Designing an antibody against a DUF7683 domain-containing protein

The target is a DUF7683 domain-containing protein from Weeksellaceae, possibly a single domain of it, with this sequence: MNTSKTIEVYKRDEENPNKTYNLEFIKDYDISNISIKELKSIIIPIDDDVNLFLMYTLNVFQLTKIQELSNVFFDIDDNKYIYMFSQYST

Its binding site spans strands and loops that mix acidic, aromatic and aliphatic side chains. The binder is an antibody Fv that starts as: VH: QVQLKESGPGLVAPSQSLSITCTVSGFPFTISGYSWIRQPPGKGLEWLGVIWEDGGTHYNSAFLSRLSISKDNSKSQVFLKMNSLQTDDTAIYYCVRQWNFVLLVWGAGTTVTVSS VL: DVLMTQTPLSLPVSLGDQASISCRSSQSFNSPRGQRHFEWYLQKPGQSPQLLIYKASIRYSGVPDRFSGSGSGTDFTLKINRVEAEDLGLYYCFQSRRFPYTFGGGTKLEIK

Predicted complex (target, then binder):
Amino acid sequence: MNTSKTIEVYKRDEENPNKTYNLEFIKDYDISNISIKELKSIIIPIDDDVNLFLMYTLNVFQLTKIQELSNVFFDIDDNKYIYMFSQYST
Amino acid sequence: QVQLKESGPGLVAPSQSLSITCTVSGFPFTISGYSWIRQPPGKGLEWLGVIWEDGGTHYNSAFLSRLSISKDNSKSQVFLKMNSLQTDDTAIYYCVRQWNFVLLVWGAGTTVTVSS
Amino acid sequence: DVLMTQTPLSLPVSLGDQASISCRSSQSFNSPRGQRHFEWYLQKPGQSPQLLIYKASIRYSGVPDRFSGSGSGTDFTLKINRVEAEDLGLYYCFQSRRFPYTFGGGTKLEIK
Repeated sequence: MNTSKTIEVYKRDEENPNKTYNLEFIKDYDISNISIKELKSIIIPIDDDVNLFLMYTLNVFQLTKIQELSNVFFDIDDNKYIYMFSQYST
Repeated sequence: QVQLKESGPGLVAPSQSLSITCTVSGFPFTISGYSWIRQPPGKGLEWLGVIWEDGGTHYNSAFLSRLSISKDNSKSQVFLKMNSLQTDDTAIYYCVRQWNFVLLVWGAGTTVTVSS
Repeated sequence: DVLMTQTPLSLPVSLGDQASISCRSSQSFNSPRGQRHFEWYLQKPGQSPQLLIYKASIRYSGVPDRFSGSGSGTDFTLKINRVEAEDLGLYYCFQSRRFPYTFGGGTKLEIK
């Protein structure tokens, strides 16, 4: 299966800043240039999701590492946004 | 592996309340959300509501006035309470581990029959 | 509420046939990423439902590659390239874009 790899940016809920559901989508970044093997050094899969096909909420440390590996500049503002790794079929 | 086991009353009289306990094992309970879904006999699936990792809830508006979902992180349990049962509330009730938007792992379900 | 309309309601097949199940939502998911809110579930006889396809087209772990999902906007399709006996049961589409989350009415895949 061929997929694109993305970092999706969502607006934090003003009333509940730790909420990770039903958030407004802002934009995404394409990080398809890095491998799942490299990403698994940063993102710990749940269950047996060995290909990281589920969605994963990222902290600032994980974002910084992915930015370094991908050479994609992210506008990181952890106070305003929540970031999720996701893959989509191409 | 991940298991969800529902435990409920089986038979409930009309106008009474339903309480179902879902016990989760084989997975870190607190990092996931949980949905309740029911299936009346011979019919389709109906989503009742969800409880998120942080304890926030959202209920199907059709049940909002009589439905409550809660959890106990220390026991790895999710609870469904539904008031004012009627015969058309007869169904199999499922506890489901939800990861973001995905209903990943379903319990076996527990049958609740509402009958006088 | 988002109405999910599945067709057909019953799909009789012979083993080895191709099968195609359609699901149409009453609301378009306006974003290119709207497909992340669309799944297919299979309920085999006597079992609880199980995840088949999520993000409209990604097979869940252990799902055979004879299953494929496609679609966007309002129209989604599940295809089974070569039906096997273990594929028989009730198929449901599901959306989580808008509360309440809703399922389609179901499609029964059964032997002719």

Numbering runs sequentially along each chain. Binder residues are marked heavy or light, and all others belong to the target. At the start, heavy CDR3 and light CDR2 meet the loop containing F53 to Y56, light CDR1 lies over the strands, and heavy CDR2 reaches Y21. All structures and outcomes here are computed predictions about the interface, not measurements.

Light P32, in CDR1, has no consistent contact with the target. What does light P32H do? Predicted affinity is about unchanged, and the starting sequence remains the working design. The histidine rests against F25, apparently adding little.

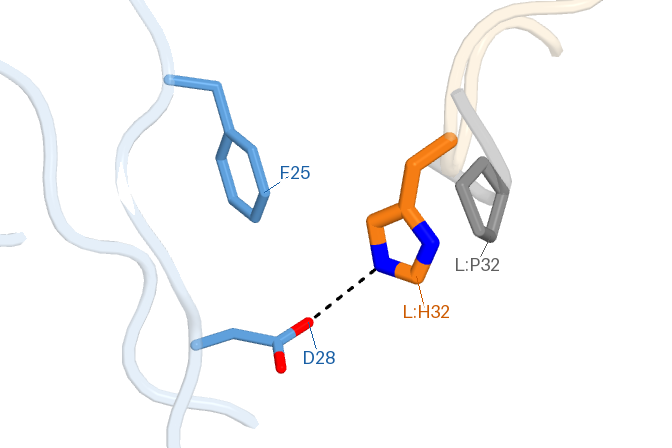
Light P32H is shown near target F25 and D28, with the old side chain gray, the new one orange and target residues blue. Throughout, dashed lines are the polar contacts of just the one model drawn; the text follows the consensus of the predictions, so the two can differ.

Light R36, in CDR1, forms a salt bridge with E8, hydrogen-bonds to Y10 and lies against Y10, M55 and Y88. How does light R36H fare? The calculation disfavors it. Histidine makes only a hydrogen bond to E8, while light R33 gains one to Y88. The shorter, mostly neutral ring probably cannot match arginine's reach and charge.

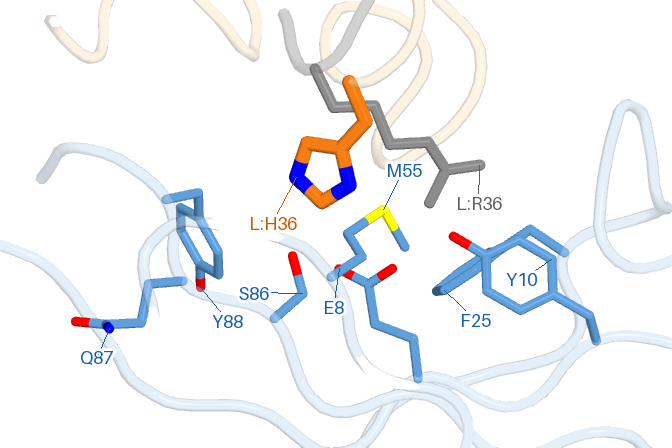
Light R36H is shown with target E8, Y10, M55 and Y88.

Light Y60, in CDR2, only grazes D47. What follows when light Y60F removes its hydroxyl? Predicted affinity falls. Phenylalanine grazes D47 too, so the contacts do not explain the loss.

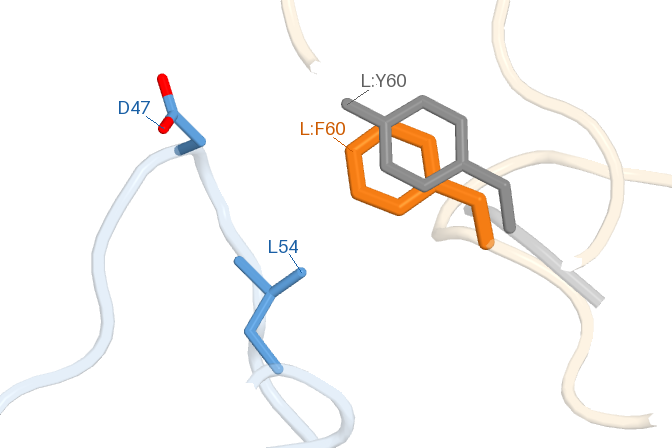
Light Y60F is shown with target D47 and L54.

Light R33, in CDR1, forms a salt bridge with D28 and leans on Y88. What is the effect of light R33L? Predicted affinity falls sharply. Leucine gives up both contacts and settles against F25. A purely nonpolar side chain probably suits this partly acidic surface poorly.

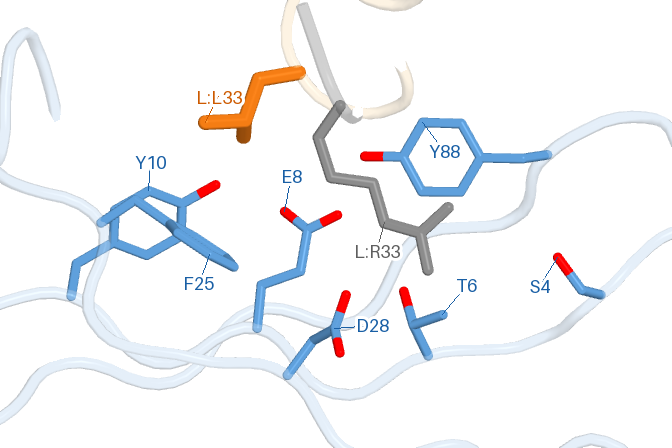
Light R33L is shown with target E8, F25, D28 and Y88.

Heavy F27, in CDR1, brushes I46 and D47. How does the larger ring of heavy F27W fare? The variant is disfavored. Tryptophan does press against I46, so the cost may lie elsewhere, perhaps in fitting its bulk into the antibody loop.

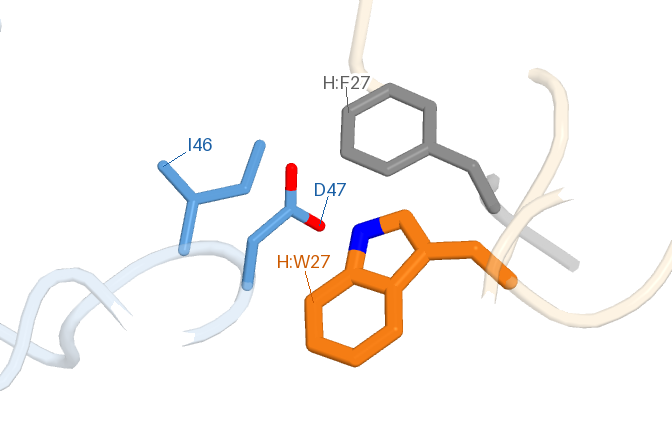
Heavy F27W is shown with target I46 and D47.

What if light R33N puts a small polar amide in place of the arginine that contacts D28 and Y88? Predicted affinity falls, though less steeply than with leucine. Asparagine also ends up against F25. Its polarity may soften the loss, but neither replacement supplies arginine's length or positive charge.

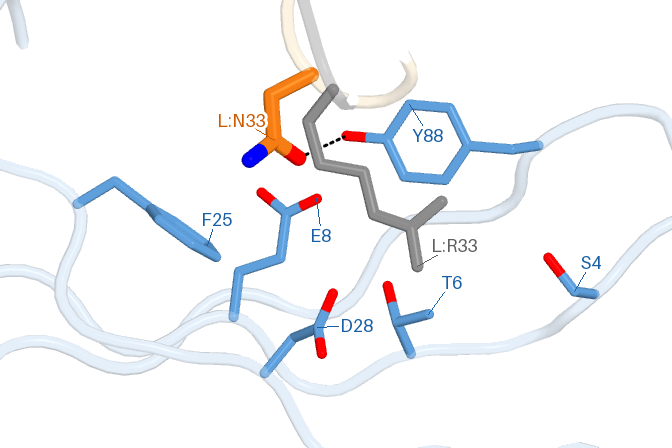
Light R33N is shown with target E8, F25, D28 and Y88.

Light Q35, in CDR1, makes only glancing contact with Y88. What does light Q35F change? The calculation has no real preference, and glutamine stays. Phenylalanine finds no lasting partner. Elsewhere, light P32 gains contact with Y88, while heavy F101 leaves M55 and light R33 loses its salt bridge with D28. These shifts may offset one another.

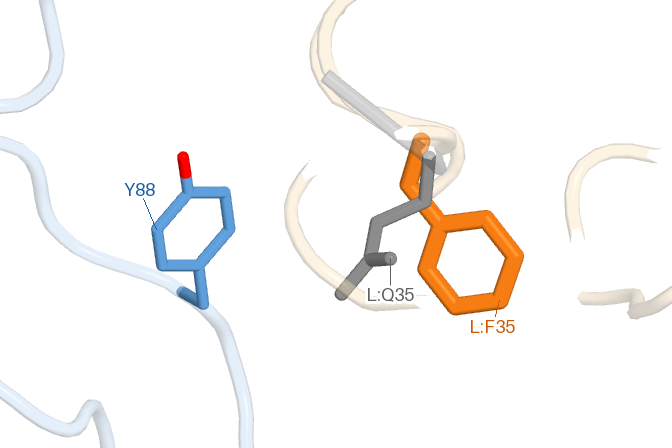
Light Q35F is shown with target Y88.

Heavy F27L puts a smaller, aliphatic side chain where phenylalanine skims I46 and D47. What is the result? The calculation disfavors it. Leucine has no regular contact with the target. Since tryptophan also lowers predicted affinity, phenylalanine's size and shape may be what this loop accommodates best.

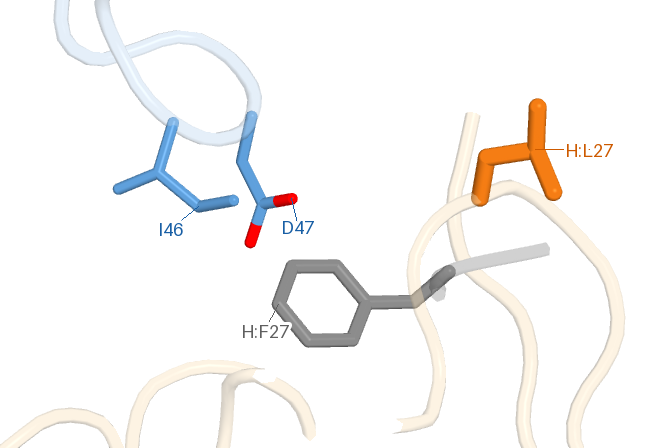
Heavy F27L is shown with target I46 and D47.

Heavy H58, in CDR2, has no stable partner on the target. How does heavy H58N fare? Predicted affinity rises, and this variant becomes the working design. Asparagine just reaches Y21 and N22. A compact amide may fit this polar loop better than a ring does, although such faint contacts make that explanation tentative.

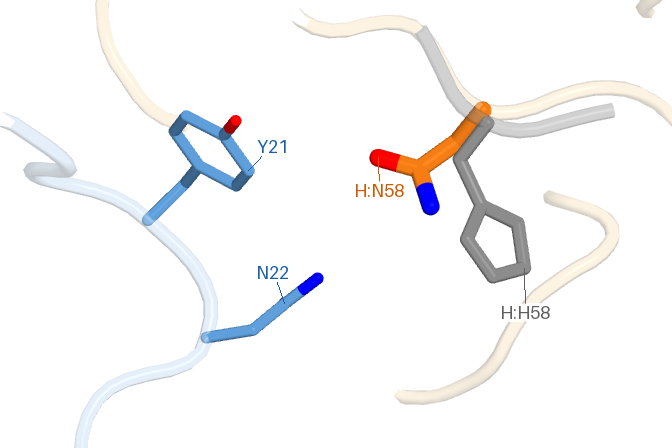
Heavy H58N is shown with target Y21 and N22.

With heavy N58 in place, light R36 pairs with E8, hydrogen-bonds to Y10 and touches M55. What does light R36H do here? Predicted affinity falls. Histidine exchanges those partners for contact with Y88, and heavy F27 loses a contact it makes with I46 in the working design. The ring contact seems a poor substitute for arginine's polar interactions.

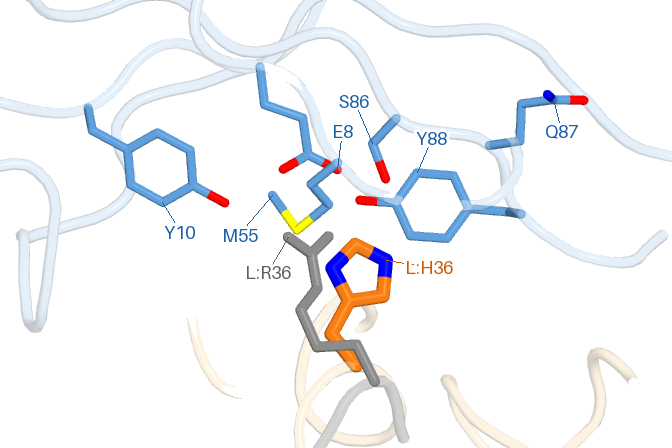
Light R36H is shown with target E8, Y10, M55 and Y88.

Light S61, in CDR2, is at the edge of contact with D48. What comes of light S61P? Predicted affinity holds about level, so serine stays. Proline sits more fully against D48, but a nonpolar ring probably gains little beside an acidic residue.

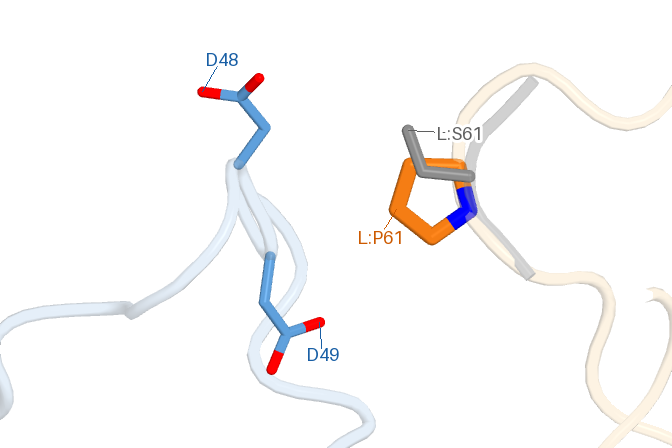
Light S61P is shown with target D48 and D49.

In the working design, light R33 now lies against E8, D28 and Y88 and forms salt bridges with both acids. How does light R33N fare in this setting? It is disfavored by the calculation. Asparagine hydrogen-bonds to E8 and touches E8 and Y88, while light P32 gains contact with F25 and light R36 with Y10. These apparently do not make up for the long, charged side chain.

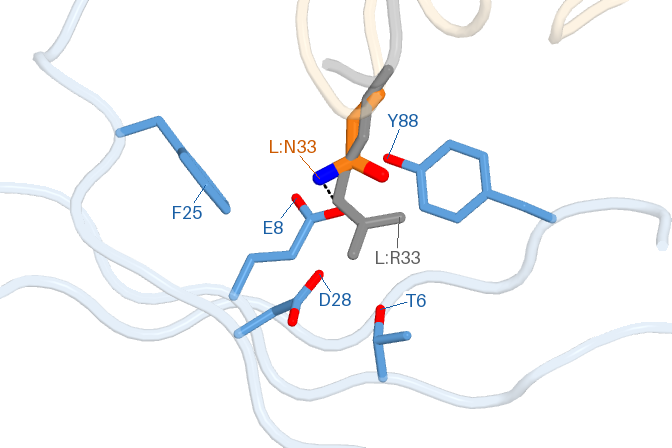
Light R33N is shown with target E8, F25, D28 and Y88.

Heavy D54, in CDR2, hydrogen-bonds to N16 and Y21 and rests on Y21. What happens with heavy D54F? Predicted affinity is much the same, and aspartate is retained. Phenylalanine lies along N18, K19 and Y21. Heavy N58 gains packing and a hydrogen bond with Y21, light F99 shifts from N22 to Y21, and light S57 loses a hydrogen bond to S89. The new contacts seem roughly to balance the lost ones.

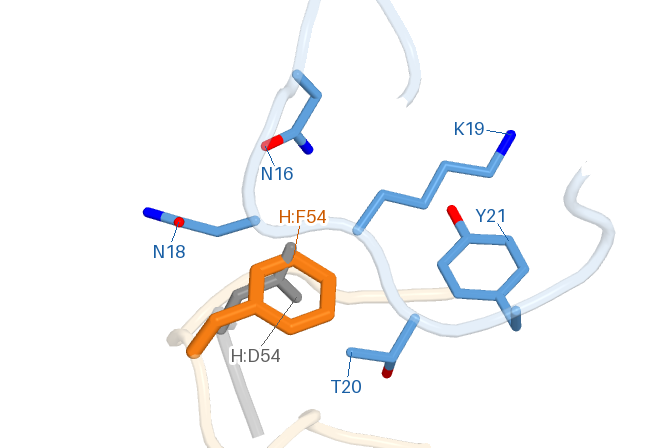
Heavy D54F is shown with target N16, N18, K19 and Y21.

Light P32 still has no consistent target contact. What does light P32H do alongside heavy N58? The calculation favors it, and the working design now carries both replacements. Histidine lies against Y88, rather than F25 as before. Heavy F27 loses contact with I46, light R33 its salt bridge with D28, and light S57 its hydrogen bond to S89. Packing between the two rings may outweigh those losses, though the contacts do not show why histidine settles differently in this background.

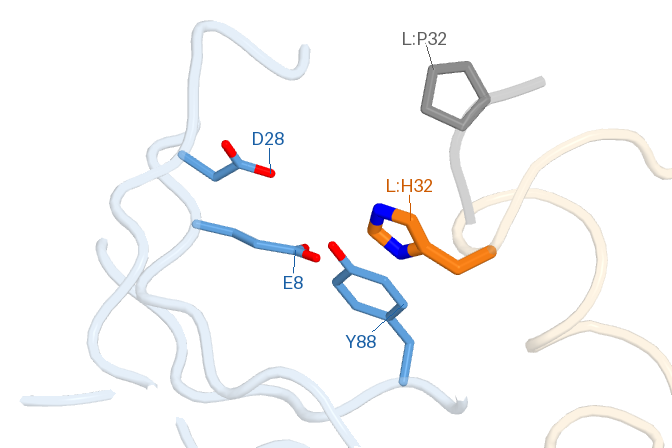
Light P32H is shown with target E8, D28 and Y88, with the old binder superimposed on the new pose.

Heavy G56, in CDR2, scarcely reaches Y21. What does adding a side chain through heavy G56L do? Predicted affinity hardly moves, and glycine stays. Leucine meets N16, but heavy D54 loses its hydrogen bond to that residue and light F99 loses contact with N22, which suggests an even trade.

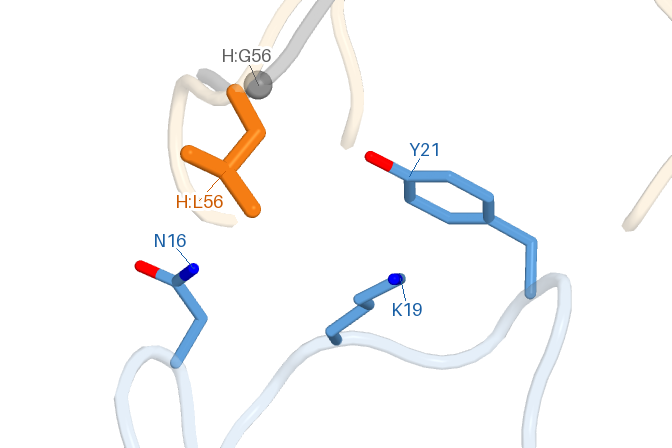
Heavy G56L is shown with target N16, K19 and Y21.

With light H32 in the same loop, light R36 keeps its salt bridge to E8, hydrogen bond to Y10 and contact with M55. How does light R36H fare now? Predicted affinity falls. Histidine hydrogen-bonds to S86 instead, while light R33 regains its salt bridge with D28 and light S57 its bond to S89. In every background tried, histidine loses the E8 salt bridge and the Y10 and M55 contacts, which is the likely cost.

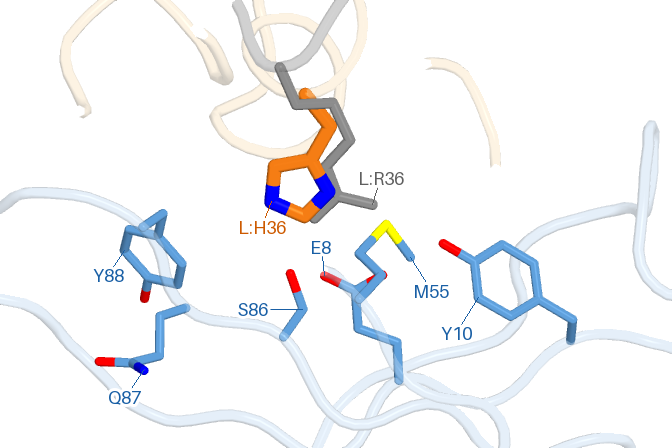
Light R36H is shown with target E8, Y10, M55 and S86.

The best design overall is heavy H58N/light P32H. The calculation strongly favors it over the start, and its interface is predicted with confidence. In that model, heavy N58 hydrogen-bonds to N22 and light H32 rests on Y88. Its sequence is: VH: QVQLKESGPGLVAPSQSLSITCTVSGFPFTISGYSWIRQPPGKGLEWLGVIWEDGGTNYNSAFLSRLSISKDNSKSQVFLKMNSLQTDDTAIYYCVRQWNFVLLVWGAGTTVTVSS VL: DVLMTQTPLSLPVSLGDQASISCRSSQSFNSHRGQRHFEWYLQKPGQSPQLLIYKASIRYSGVPDRFSGSGSGTDFTLKINRVEAEDLGLYYCFQSRRFPYTFGGGTKLEIK

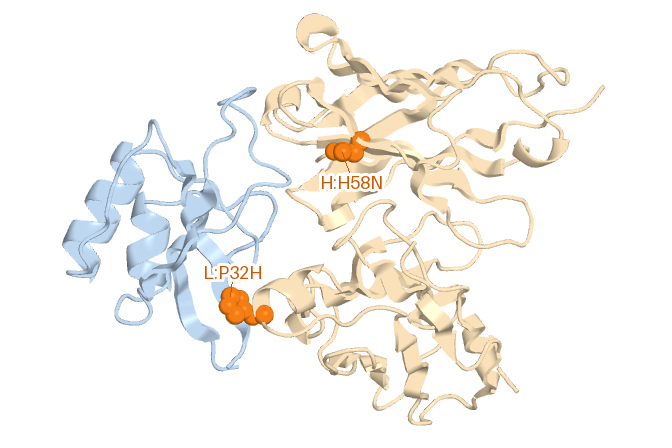
The whole final complex is shown with the target pale blue, the binder pale orange and the side chains from heavy H58N/light P32H as orange spheres.

The predictions favor a binder that covers the target's hydrophobic loop and surrounds it with polar contacts. Heavy W99 lies against I46, L54 and Y56, heavy F101 against M55, and heavy L104 against L54, while light Y54 and light I58 cover F53. Heavy W99, heavy N100 and light K55 hydrogen-bond to that loop's backbone, and heavy R97 pairs with D47. None of these positions is varied, so their importance is inferred from the models alone.

Over the strands, the predictions favor long, positive side chains. Light R36 consistently engages E8 and Y10. Arginine is also preferred at light 33, although it rests on F25 in the best design, so its D28 salt bridge seems dispensable. A small amide is favored at heavy 58 near N22 and, with that in place, a histidine ring at light 32 against Y88.

The calculation argues against histidine at light 36, asparagine and especially leucine at light 33, tryptophan or leucine at heavy 27, and removal of the light Y60 hydroxyl. The hydrophobic replacements tried at light 35, light 61, heavy 54 and heavy 56 leave predicted affinity about level, so a new contact should always be weighed against what it displaces.